Biochemist: How does a nanobody grip a surface where greasy side chains lie among acids and arginines, which cost energy to strip of water? That is the problem posed by this glutaredoxin domain-containing protein from an unclassified Corynebacterium.

The target sequence is MTYHATVYSAPGCQRCRITALQLQKMGVDTTTVQIADHPDKAADMRARGELTLPLVEVSDEDGERFRWTDMRKDNLDALKALVNT

The starting nanobody is QVQLQESGGGLVQAGGSLRLSCAASGGTFDIDSMAWFRQAPGKAREFAAGINWYDGSTDYEDSVKGRFTISRDNAKNTMYLQMNSLKPEDTAVYYCAATYMQLYGKFDHEALYKYWGKGTQVTVSS

Structure prediction before any mutation:
């Protein structure tokens, strides 16, 4: 199973940079984009009460599978374990 | 730190019903997906049912589809598993599991779940 991650970031977001690096280090194909270029994603975060970047979306061949916001070490650890199976 | 407590297990005759509960406490507003796994004697633990806490979408293992219904009560931070038409094959320890990851399908990978309950025994007699 091949996963791709999109990390929605903003200038100066260290949590976003660390998250993207950890995803790349575990072998997940990772694209970082600016949240300002995706107002629909920013609006979705506001509707969900999610106030802190990054927004992370992970997809496979069949579509989006996992989503979270903020820097979440537990989610990165879980995804790393999944990728290694 | 999230704590999960299962309840509602017990002994029931084949064809009967049970309702399992999993109460979550300790930082629970961050939980985004939950699931029930089960482990029958001498077998590996397997996925039974999962729910996305945000949008309420669900998934089920094929052997329980149509008989089991997973649901949630956000006000109580509690997930339920309504188990109908129980069979002896459903005998297992049932575990509640939780993650901060929003899952869209793929509920069945144990590695995704950070927090686990201690399990509740369900025994279905013939």
């Amino acid at each position: 199973m091949t996963y791709h991650a999109t990390v929605y970031s903003a200038p100066g977001c260290q949590r976003c940079r660390i998250t993207a690096l950890q995803l790349q280090k575990m072998g997940v194909d990772t694209t970082t984009v600016q949240i300002a270029d995706h107002p629909d994603k920013a609006a979705d975060m506001r509707a969900r009460g999610e106030l802190t970047l990054p927004l992370v979306e992970v997809s496979d061949e069949d579509g989006e599978r996992f989503r979270w916001t903020d820097m979440r070490k537990d989610n990165l650890d879980a995804l790393k374990a999944l990728v290694n199976t | 730190q999230v704590q999960l407590q299962e309840s509602g297990g017990g002994l029931v005759q084949a064809g009967g019903s049970l309702r399992l509960s999993c109460a979550a406490s300790g930082g629970t507003f961050d939980i985004d997906s939950m699931a029930w796994f089960r482990q029958a004697p001498g077998k590996a633990r397997e996925f039974a049912a999962g729910i996305n806490w945000y949008d309420g979408s669900t998934d089920y293992e094929d052997s329980v589809k149509g008989r089991f219904t997973i649901s949630r009560d956000n006000a109580k931070n509690t997930m339920y598993l309504q188990m109908n038409s129980l069979k002896p094959e459903d005998t297992a320890v049932y575990y509640c599991a939780a993650t901060y990851m929003q899952l869209y399908g793929k509920f069945d990978h144990e590695a995704l779940y950070k927090y686990w309950g201690k399990g509740t025994q369900v025994t279905v007699s013939s």

Structural biologist: Every structure and outcome here is a model's prediction, untested by experiment. Numbering is sequential along each chain, with no antibody scheme. The binder's CDR3 loop pairs with the target strand carrying Arg65, Phe66 and Arg67, and reaches the helical residues from Asp74 to Leu82. Edited residues are always the binder's, and the partners they touch are the target's.

Biochemist: Take Y100K/L103M/Y104L. Tyr100 rests on Arg72 and Asp74, and Leu103 on Phe66. Tyr104 lies along the strand and hydrogen-bonds to Arg48 and Arg65.

Structural biologist: Predicted affinity is lower, and no reliable binding arrangement emerges. Removing two contacting rings at once may be too costly. The starting design remains the baseline.

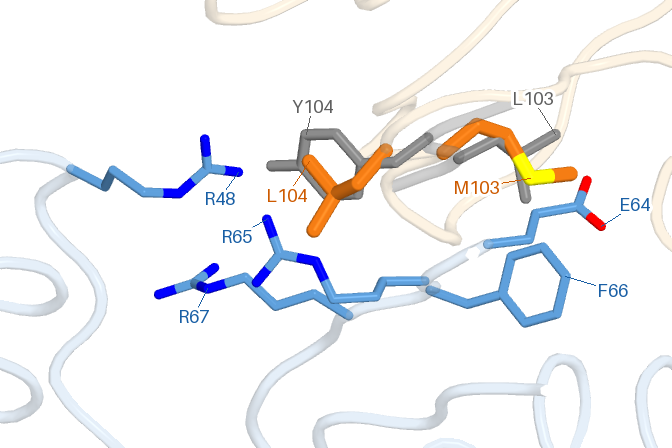
Y104L and L103M near target Arg48 and Glu64 to Arg67, with old side chains gray, new ones orange and target residues blue. The close-ups each come from a single predicted structure, whose polar contacts are dashed; only those that persist from model to model count as bonds in the text.

Biochemist: What about T99S/L103I? Thr99 only grazes Asn75, while Leu103 meets Phe66.

Structural biologist: The calculation favors it, and both edits enter the baseline. Ser99 has no lasting contact, Ile103 keeps Phe66, and binder Lys106 leaves that ring. Isoleucine's β-branching may suit a strand-like loop, though the contacts show no clear gain.

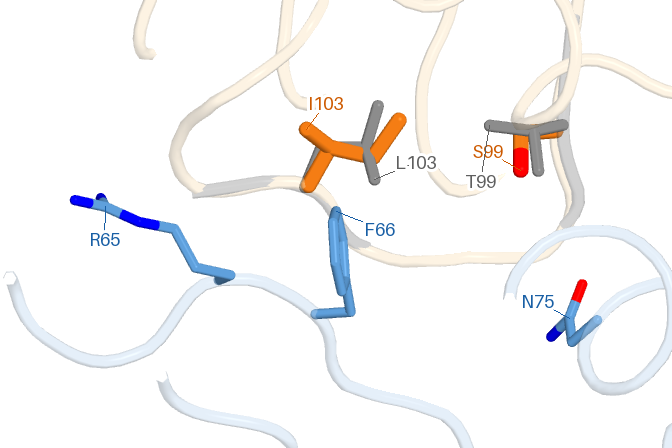
L103I and T99S with target Arg65, Phe66 and Asn75.

Biochemist: In F29S/K114R, Phe29 of CDR1 has no regular partner, and Lys114 touches Asp74.

Structural biologist: Computed binding goes up, so this becomes the baseline. Arg114 spans Asp74, Asp77 and Ala78, binder Ala111 gains Leu82, and Ser29 stays clear of the target. Broader helix coverage could help, but either edit might be responsible.

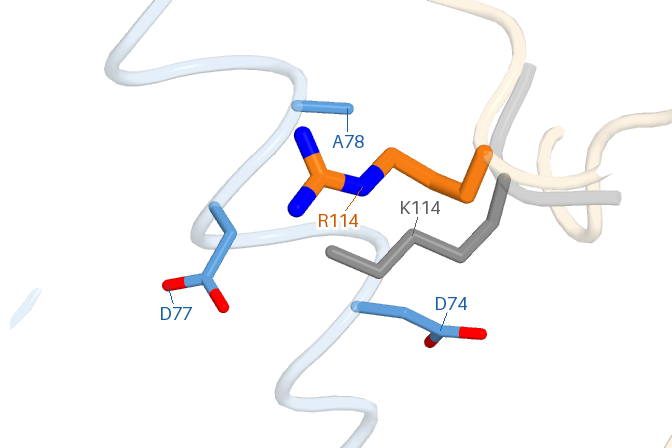
K114R with target Asp74, Asp77 and Ala78.

Biochemist: And Y104F/L112I? Tyr104 still hydrogen-bonds to Arg48 and lines the strand, and Leu112 touches Phe66.

Structural biologist: A predicted gain, and both edits are kept. Phe104 gives up the Arg48 bond but adds Phe66, and Ile112 bridges Phe66 and Leu82. Binder Gln102 loses hydrogen bonds to Glu50 and Arg67, so nonpolar packing seems to outweigh some polar contacts here.

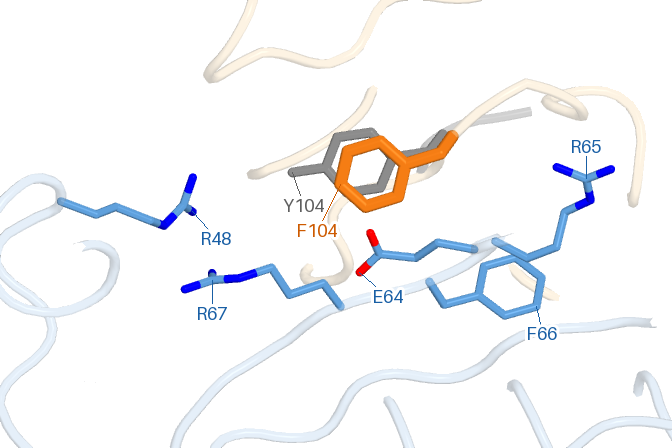
Y104F with target Arg48 and Glu64 to Arg67.

Biochemist: Consider Y100R/I103V. Tyr100 leans on Asp74, with a backbone hydrogen bond to Asn75, and Ile103 sits on Phe66.

Structural biologist: That is predicted to be neutral, leaving the baseline unchanged. Arg100 forms a salt bridge with Asp74 but approaches the like-charged Arg72, so the effects may cancel. Val103 retains Phe66, while binder Ile112 loses Leu82.

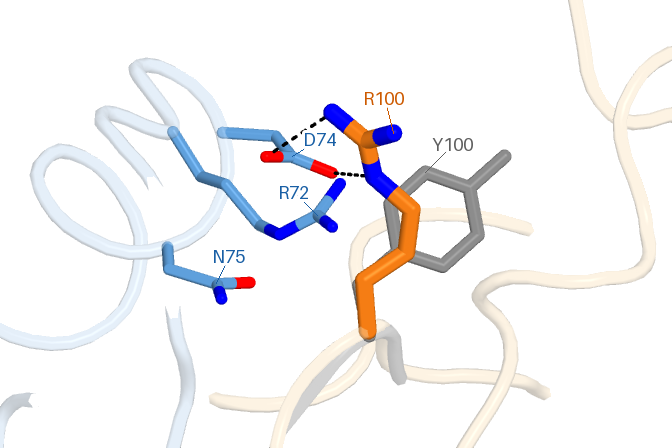
Y100R with target Arg72, Asp74 and Asn75.

Biochemist: How does Y100D/I103L fare, replacing the same neighbors of Asp74 and Phe66?

Structural biologist: Predicted affinity is much lower, and the complex has no dependable geometry. Asp100 could be repelled by Asp74, although the return to leucine may also contribute.

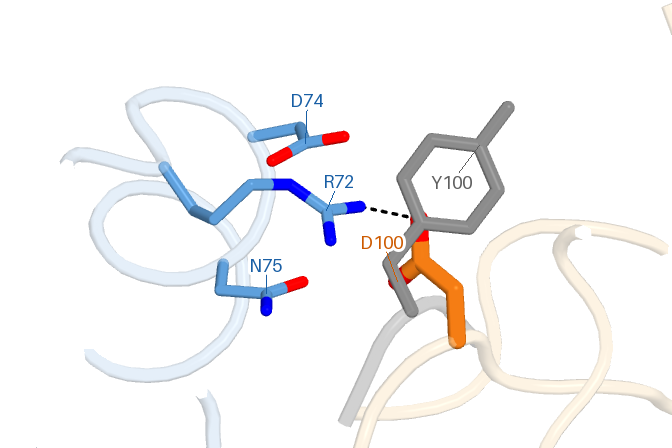
Y100D with target Arg72, Asp74 and Asn75.

Biochemist: Y100F/I103L takes the hydroxyl off the ring beside Asp74 and again changes the isoleucine on Phe66.

Structural biologist: It is strongly disfavored by the calculation. Both new residues keep the old contacts, and binder Phe104 loses Phe66, which hardly explains so large a drop. Leu103 is a recurring suspect, but it never appears as a lone edit.

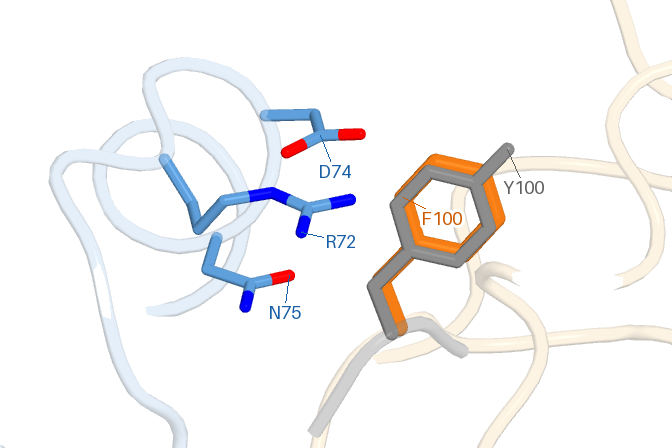
Y100F with target Arg72, Asp74 and Asn75.

Biochemist: What of D30Y/Y54F/K106F? Asp30 forms a salt bridge with Arg72, Tyr54 of CDR2 touches Arg48, and Lys106 lies against Arg65.

Structural biologist: A large predicted loss. Tyr30 meets Arg72 without the charge pairing, Phe54 keeps Arg48, and Phe106 spreads over Tyr3, Arg65 and Phe66. Binder Asp32 also nears the like-charged Glu50. The added packing probably cannot offset the poorer electrostatics.

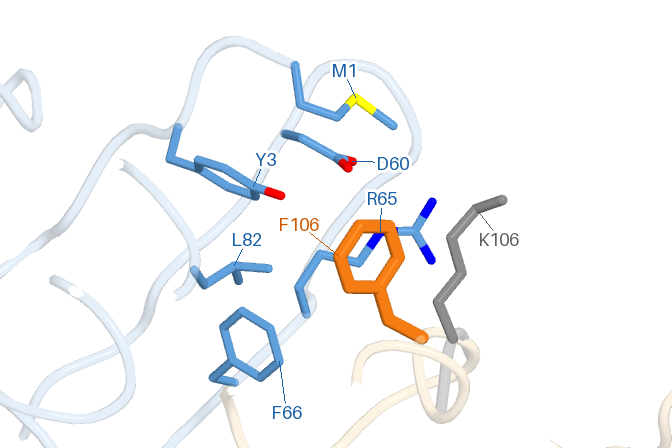
K106F with target residues including Tyr3, Asp60, Arg65 and Phe66.

Biochemist: Now I112L/R114V. Ile112 contacts Phe66 and Leu82, and Arg114 currently rests on Asp77 and Ala78.

Structural biologist: Computed binding goes down. Val114 touches only Asp74, and binder Tyr115 loses its hydrogen bond there. Leu112 and binder Ala111 both lose Leu82, suggesting a looser hold on that hydrophobic patch.

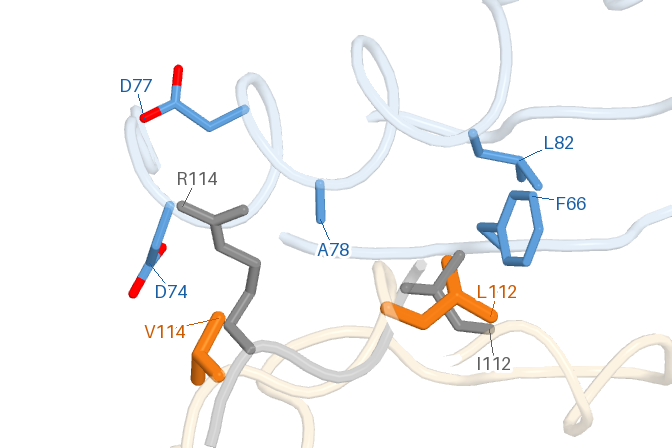
I112L and R114V with target Phe66, Asp74, Asp77, Ala78 and Leu82.

Biochemist: Y100L/A111T/R114W changes Tyr100 on Asp74, Ala111 on Ala81 and Leu82, and Arg114 on Asp77 and Ala78.

Structural biologist: This mutant is predicted to be deleterious. Trp114 covers Asp74, Asp77 and Ala78, but Leu100 keeps only the backbone bond to Asn75. Thr111 loses Leu82, and binder Lys106 leaves Arg65. Those losses may outweigh the larger ring.

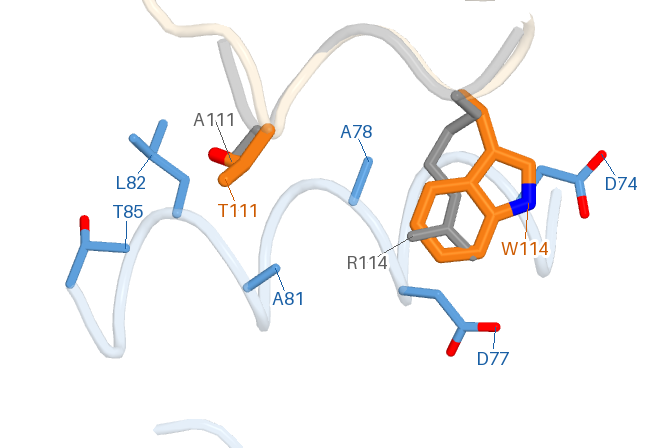
R114W and A111T with target Asp74, Asp77, Ala78, Ala81 and Leu82.

Biochemist: And F104N/H109R/R114Y? Phe104 covers Glu64 through Arg67, His109 touches Leu82, and Arg114 meets Asp77 and Ala78.

Structural biologist: Predicted affinity falls steeply. Arg109 keeps Leu82 and hydrogen-bonds to Tyr3, while Tyr114 touches Asp74. Asn104 retains just the backbone pairing with Arg65, so losing the ring's packing is a likely cause.

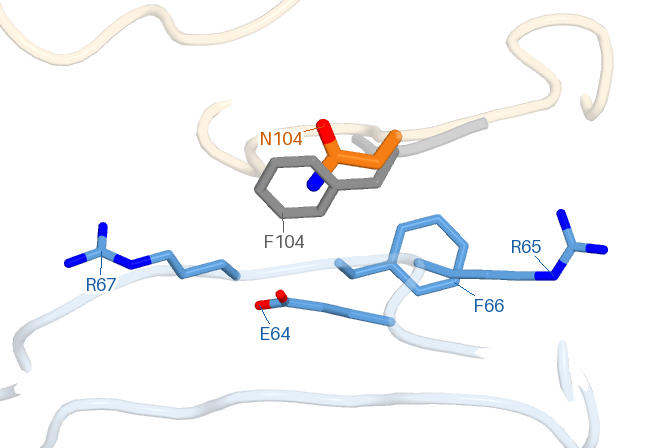
F104N with target Glu64 to Arg67.

Biochemist: D30E/I112Y lengthens the acid paired with Arg72 and enlarges the residue touching Phe66 and Leu82.

Structural biologist: The calculation disfavors it heavily. Glu30 keeps the salt bridge, and Tyr112 keeps both partners while hydrogen-bonding to Arg65. Binder Lys106 trades packing on Arg65 for a backbone bond. Crowding is possible, but the contacts leave the penalty unexplained.

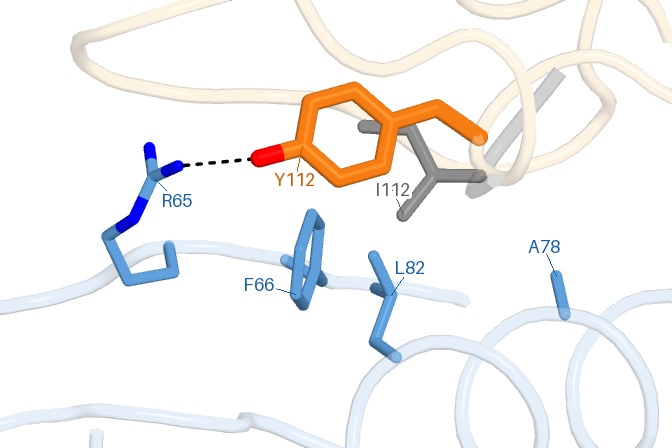
I112Y with target Arg65, Phe66, Ala78 and Leu82.

Biochemist: What happens with I103L/K106E/R114E? The old residues touch Phe66, Arg65, and Asp77 with Ala78, respectively.

Structural biologist: Computed binding drops sharply, with no trustworthy placement of the nanobody. The glutamates may be repelled by target acids, Asp60 and Asp62 near one and Asp74 and Asp77 near the other. Leu103 again complicates the attribution.

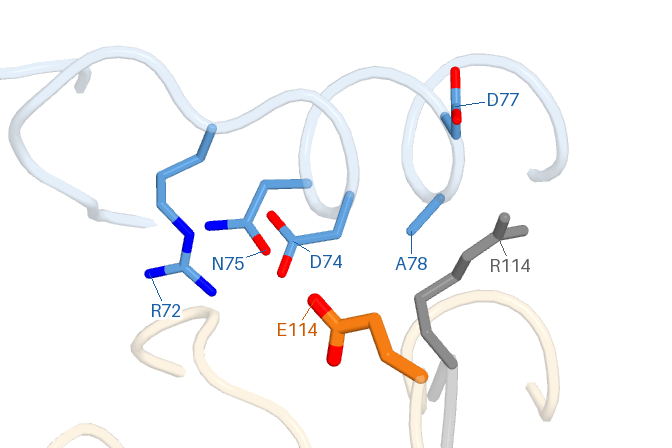
R114E with target residues including Asp74, Asp77 and Ala78.

Biochemist: In F104V/G105F, Phe104 lines the strand, and Gly105 merely brushes Arg65.

Structural biologist: The predicted loss is severe, and the binding mode is unresolved. Valine offers less surface than the ring, and phenylalanine may not tolerate a backbone shape that glycine allows.

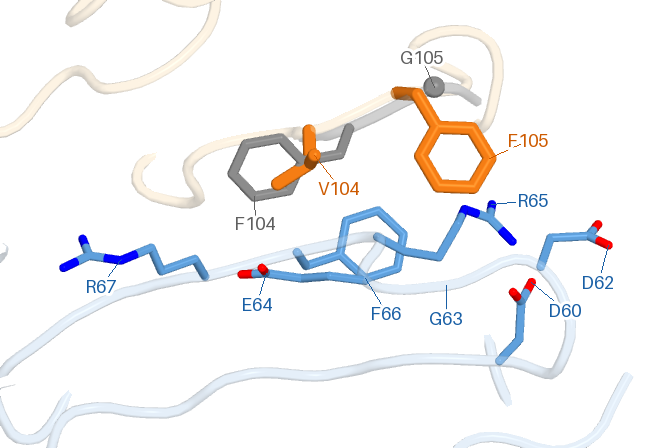
F104V and G105F with target Asp60 and Asp62 to Arg67.

Biochemist: Then Y54V/R114P/Y115G. Tyr54 touches Arg48, Arg114 lies on Asp77 and Ala78, and Tyr115 hydrogen-bonds to Asp74.

Structural biologist: Predicted affinity is higher, and all three edits join the baseline. Val54 keeps Arg48, while Pro114 and Gly115 make no persistent contact. Binder Tyr100 regains Arg72, and binder Lys106 forms a salt bridge with Asp62. The loop may settle differently, and the contacts given up appear dispensable.

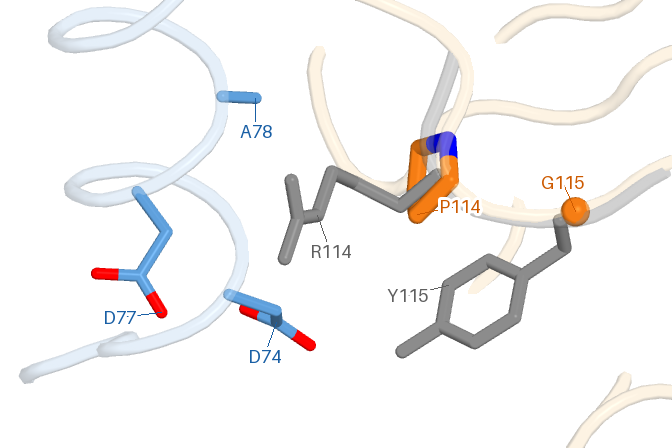
R114P and Y115G with target Asp74, Asp77 and Ala78.

Biochemist: What about Y100I/F104Y/K106E? Tyr100 touches Arg72 and Asp74, Phe104 covers the strand, and Lys106 pairs with Asp62 beside Arg65.

Structural biologist: It is predicted to be highly deleterious, and no convincing complex forms. Reversing the charge facing Asp62 is a plausible cause, alongside the ring lost at position 100.

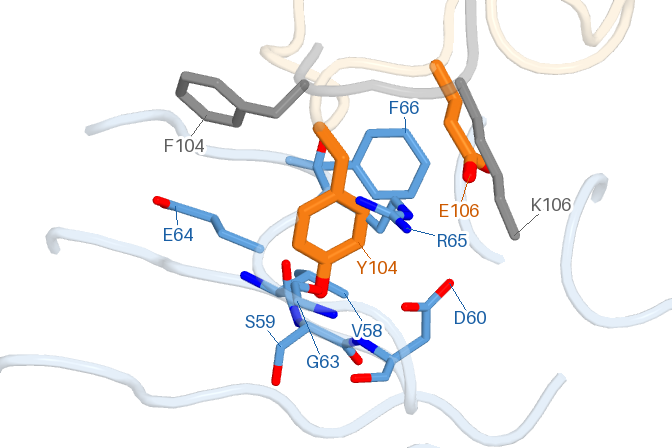
F104Y and K106E, laid onto the earlier design's pose, with target residues including Asp60, Glu64, Arg65 and Phe66.

Biochemist: Y100R/A111F replaces the tyrosine on Arg72 and Asp74 and the alanine on Ala81 and Leu82.

Structural biologist: That mutant is disfavored by the calculation. Arg100 again pairs with Asp74 close to Arg72, and Phe111 extends its reach to Thr85. Since Arg100 appeared in a neutral mutant, the bulk at 111 is suspect, though the contacts do not establish that.

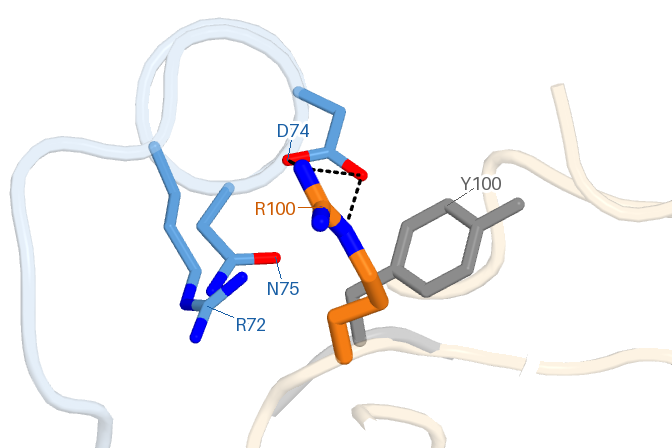
Y100R with target Arg72, Asp74 and Asn75.

Biochemist: And M101S/K106D? Met101 nestles against Phe66, Trp68 and Asn75, while Lys106 pairs with Asp62.

Structural biologist: Computed binding goes far down, and the nanobody finds no credible position. Serine probably leaves the aromatic patch uncovered, while Asp106 would face another acid.

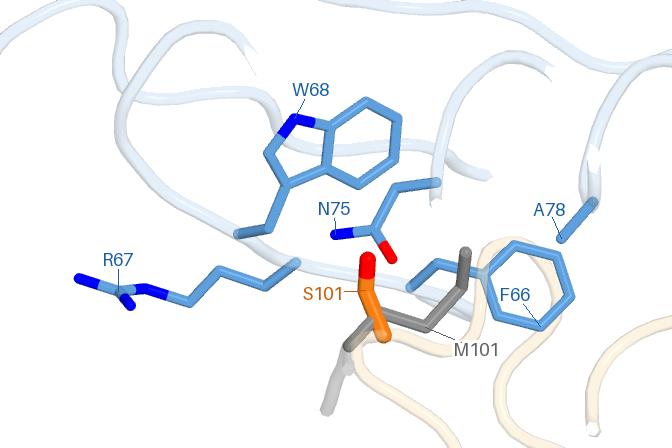
M101S, laid onto the earlier design's pose, with target Phe66, Trp68 and Asn75.

Biochemist: Y100N/M101S alters the tyrosine on Arg72 and Asp74 and the methionine on Phe66, Trp68 and Asn75.

Structural biologist: A large predicted loss. Asn100 only skims Trp68, Asp74 and Asn75, and Ser101 keeps just Trp68. Small polar side chains seem unable to fill this space.

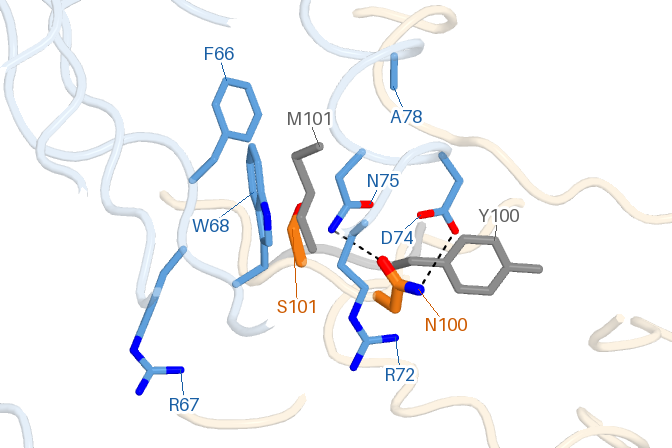
M101S and Y100N with target residues including Phe66, Trp68, Arg72, Asp74 and Asn75.

Biochemist: Which design comes out best overall?

Structural biologist: The baseline carrying F29S/Y54V/T99S/L103I/Y104F/L112I/K114P/Y115G relative to the start. Its predicted affinity is far higher, and its interface is modelled with confidence.

Its sequence is QVQLQESGGGLVQAGGSLRLSCAASGGTSDIDSMAWFRQAPGKAREFAAGINWVDGSTDYEDSVKGRFTISRDNAKNTMYLQMNSLKPEDTAVYYCAASYMQIFGKFDHEAIYPGWGKGTQVTVSS

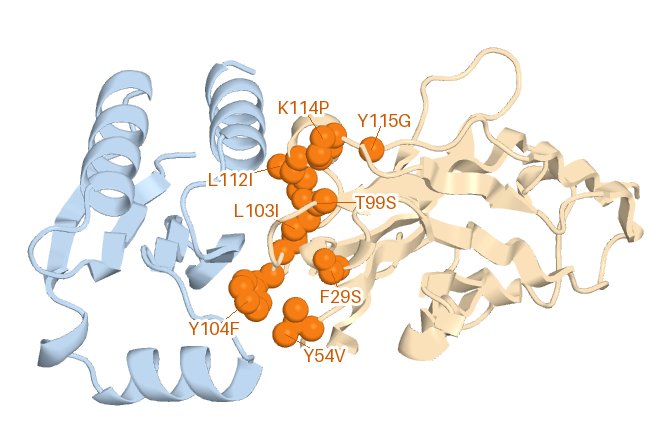
The final complex, with the target pale blue, the binder pale orange and side chains that differ from the start as orange spheres.

Biochemist: So what does this target want from a binder?

Structural biologist: The predictions favor a nonpolar cluster around target Phe66, built from binder Met101, Ile103, Phe104 and Ile112. That means a long hydrophobic side chain at 101, β-branching at 103, an aromatic ring at 104 and compact branching at 112. Binder Gln102 and Phe104 anchor the loop through backbone pairing with target Arg67 and Arg65, and binder His109, Ala111 and Ile112 cover target Leu82.

Around the rim, they favor tyrosine at 100 against target Arg72 and Asp74, an acid at 30 for Arg72, and lysine at 106 for Asp62. Positions 114 and 115 need not touch the target.

They disfavor mutants with acids at 100, 106 or 114, small side chains at 101 or 104, leucine restored at 103, or bulky rings at 105, 106, 111 or 112. Because the edits always come in combinations, each preference is an inference, and extra contacts alone do not ensure a predicted gain.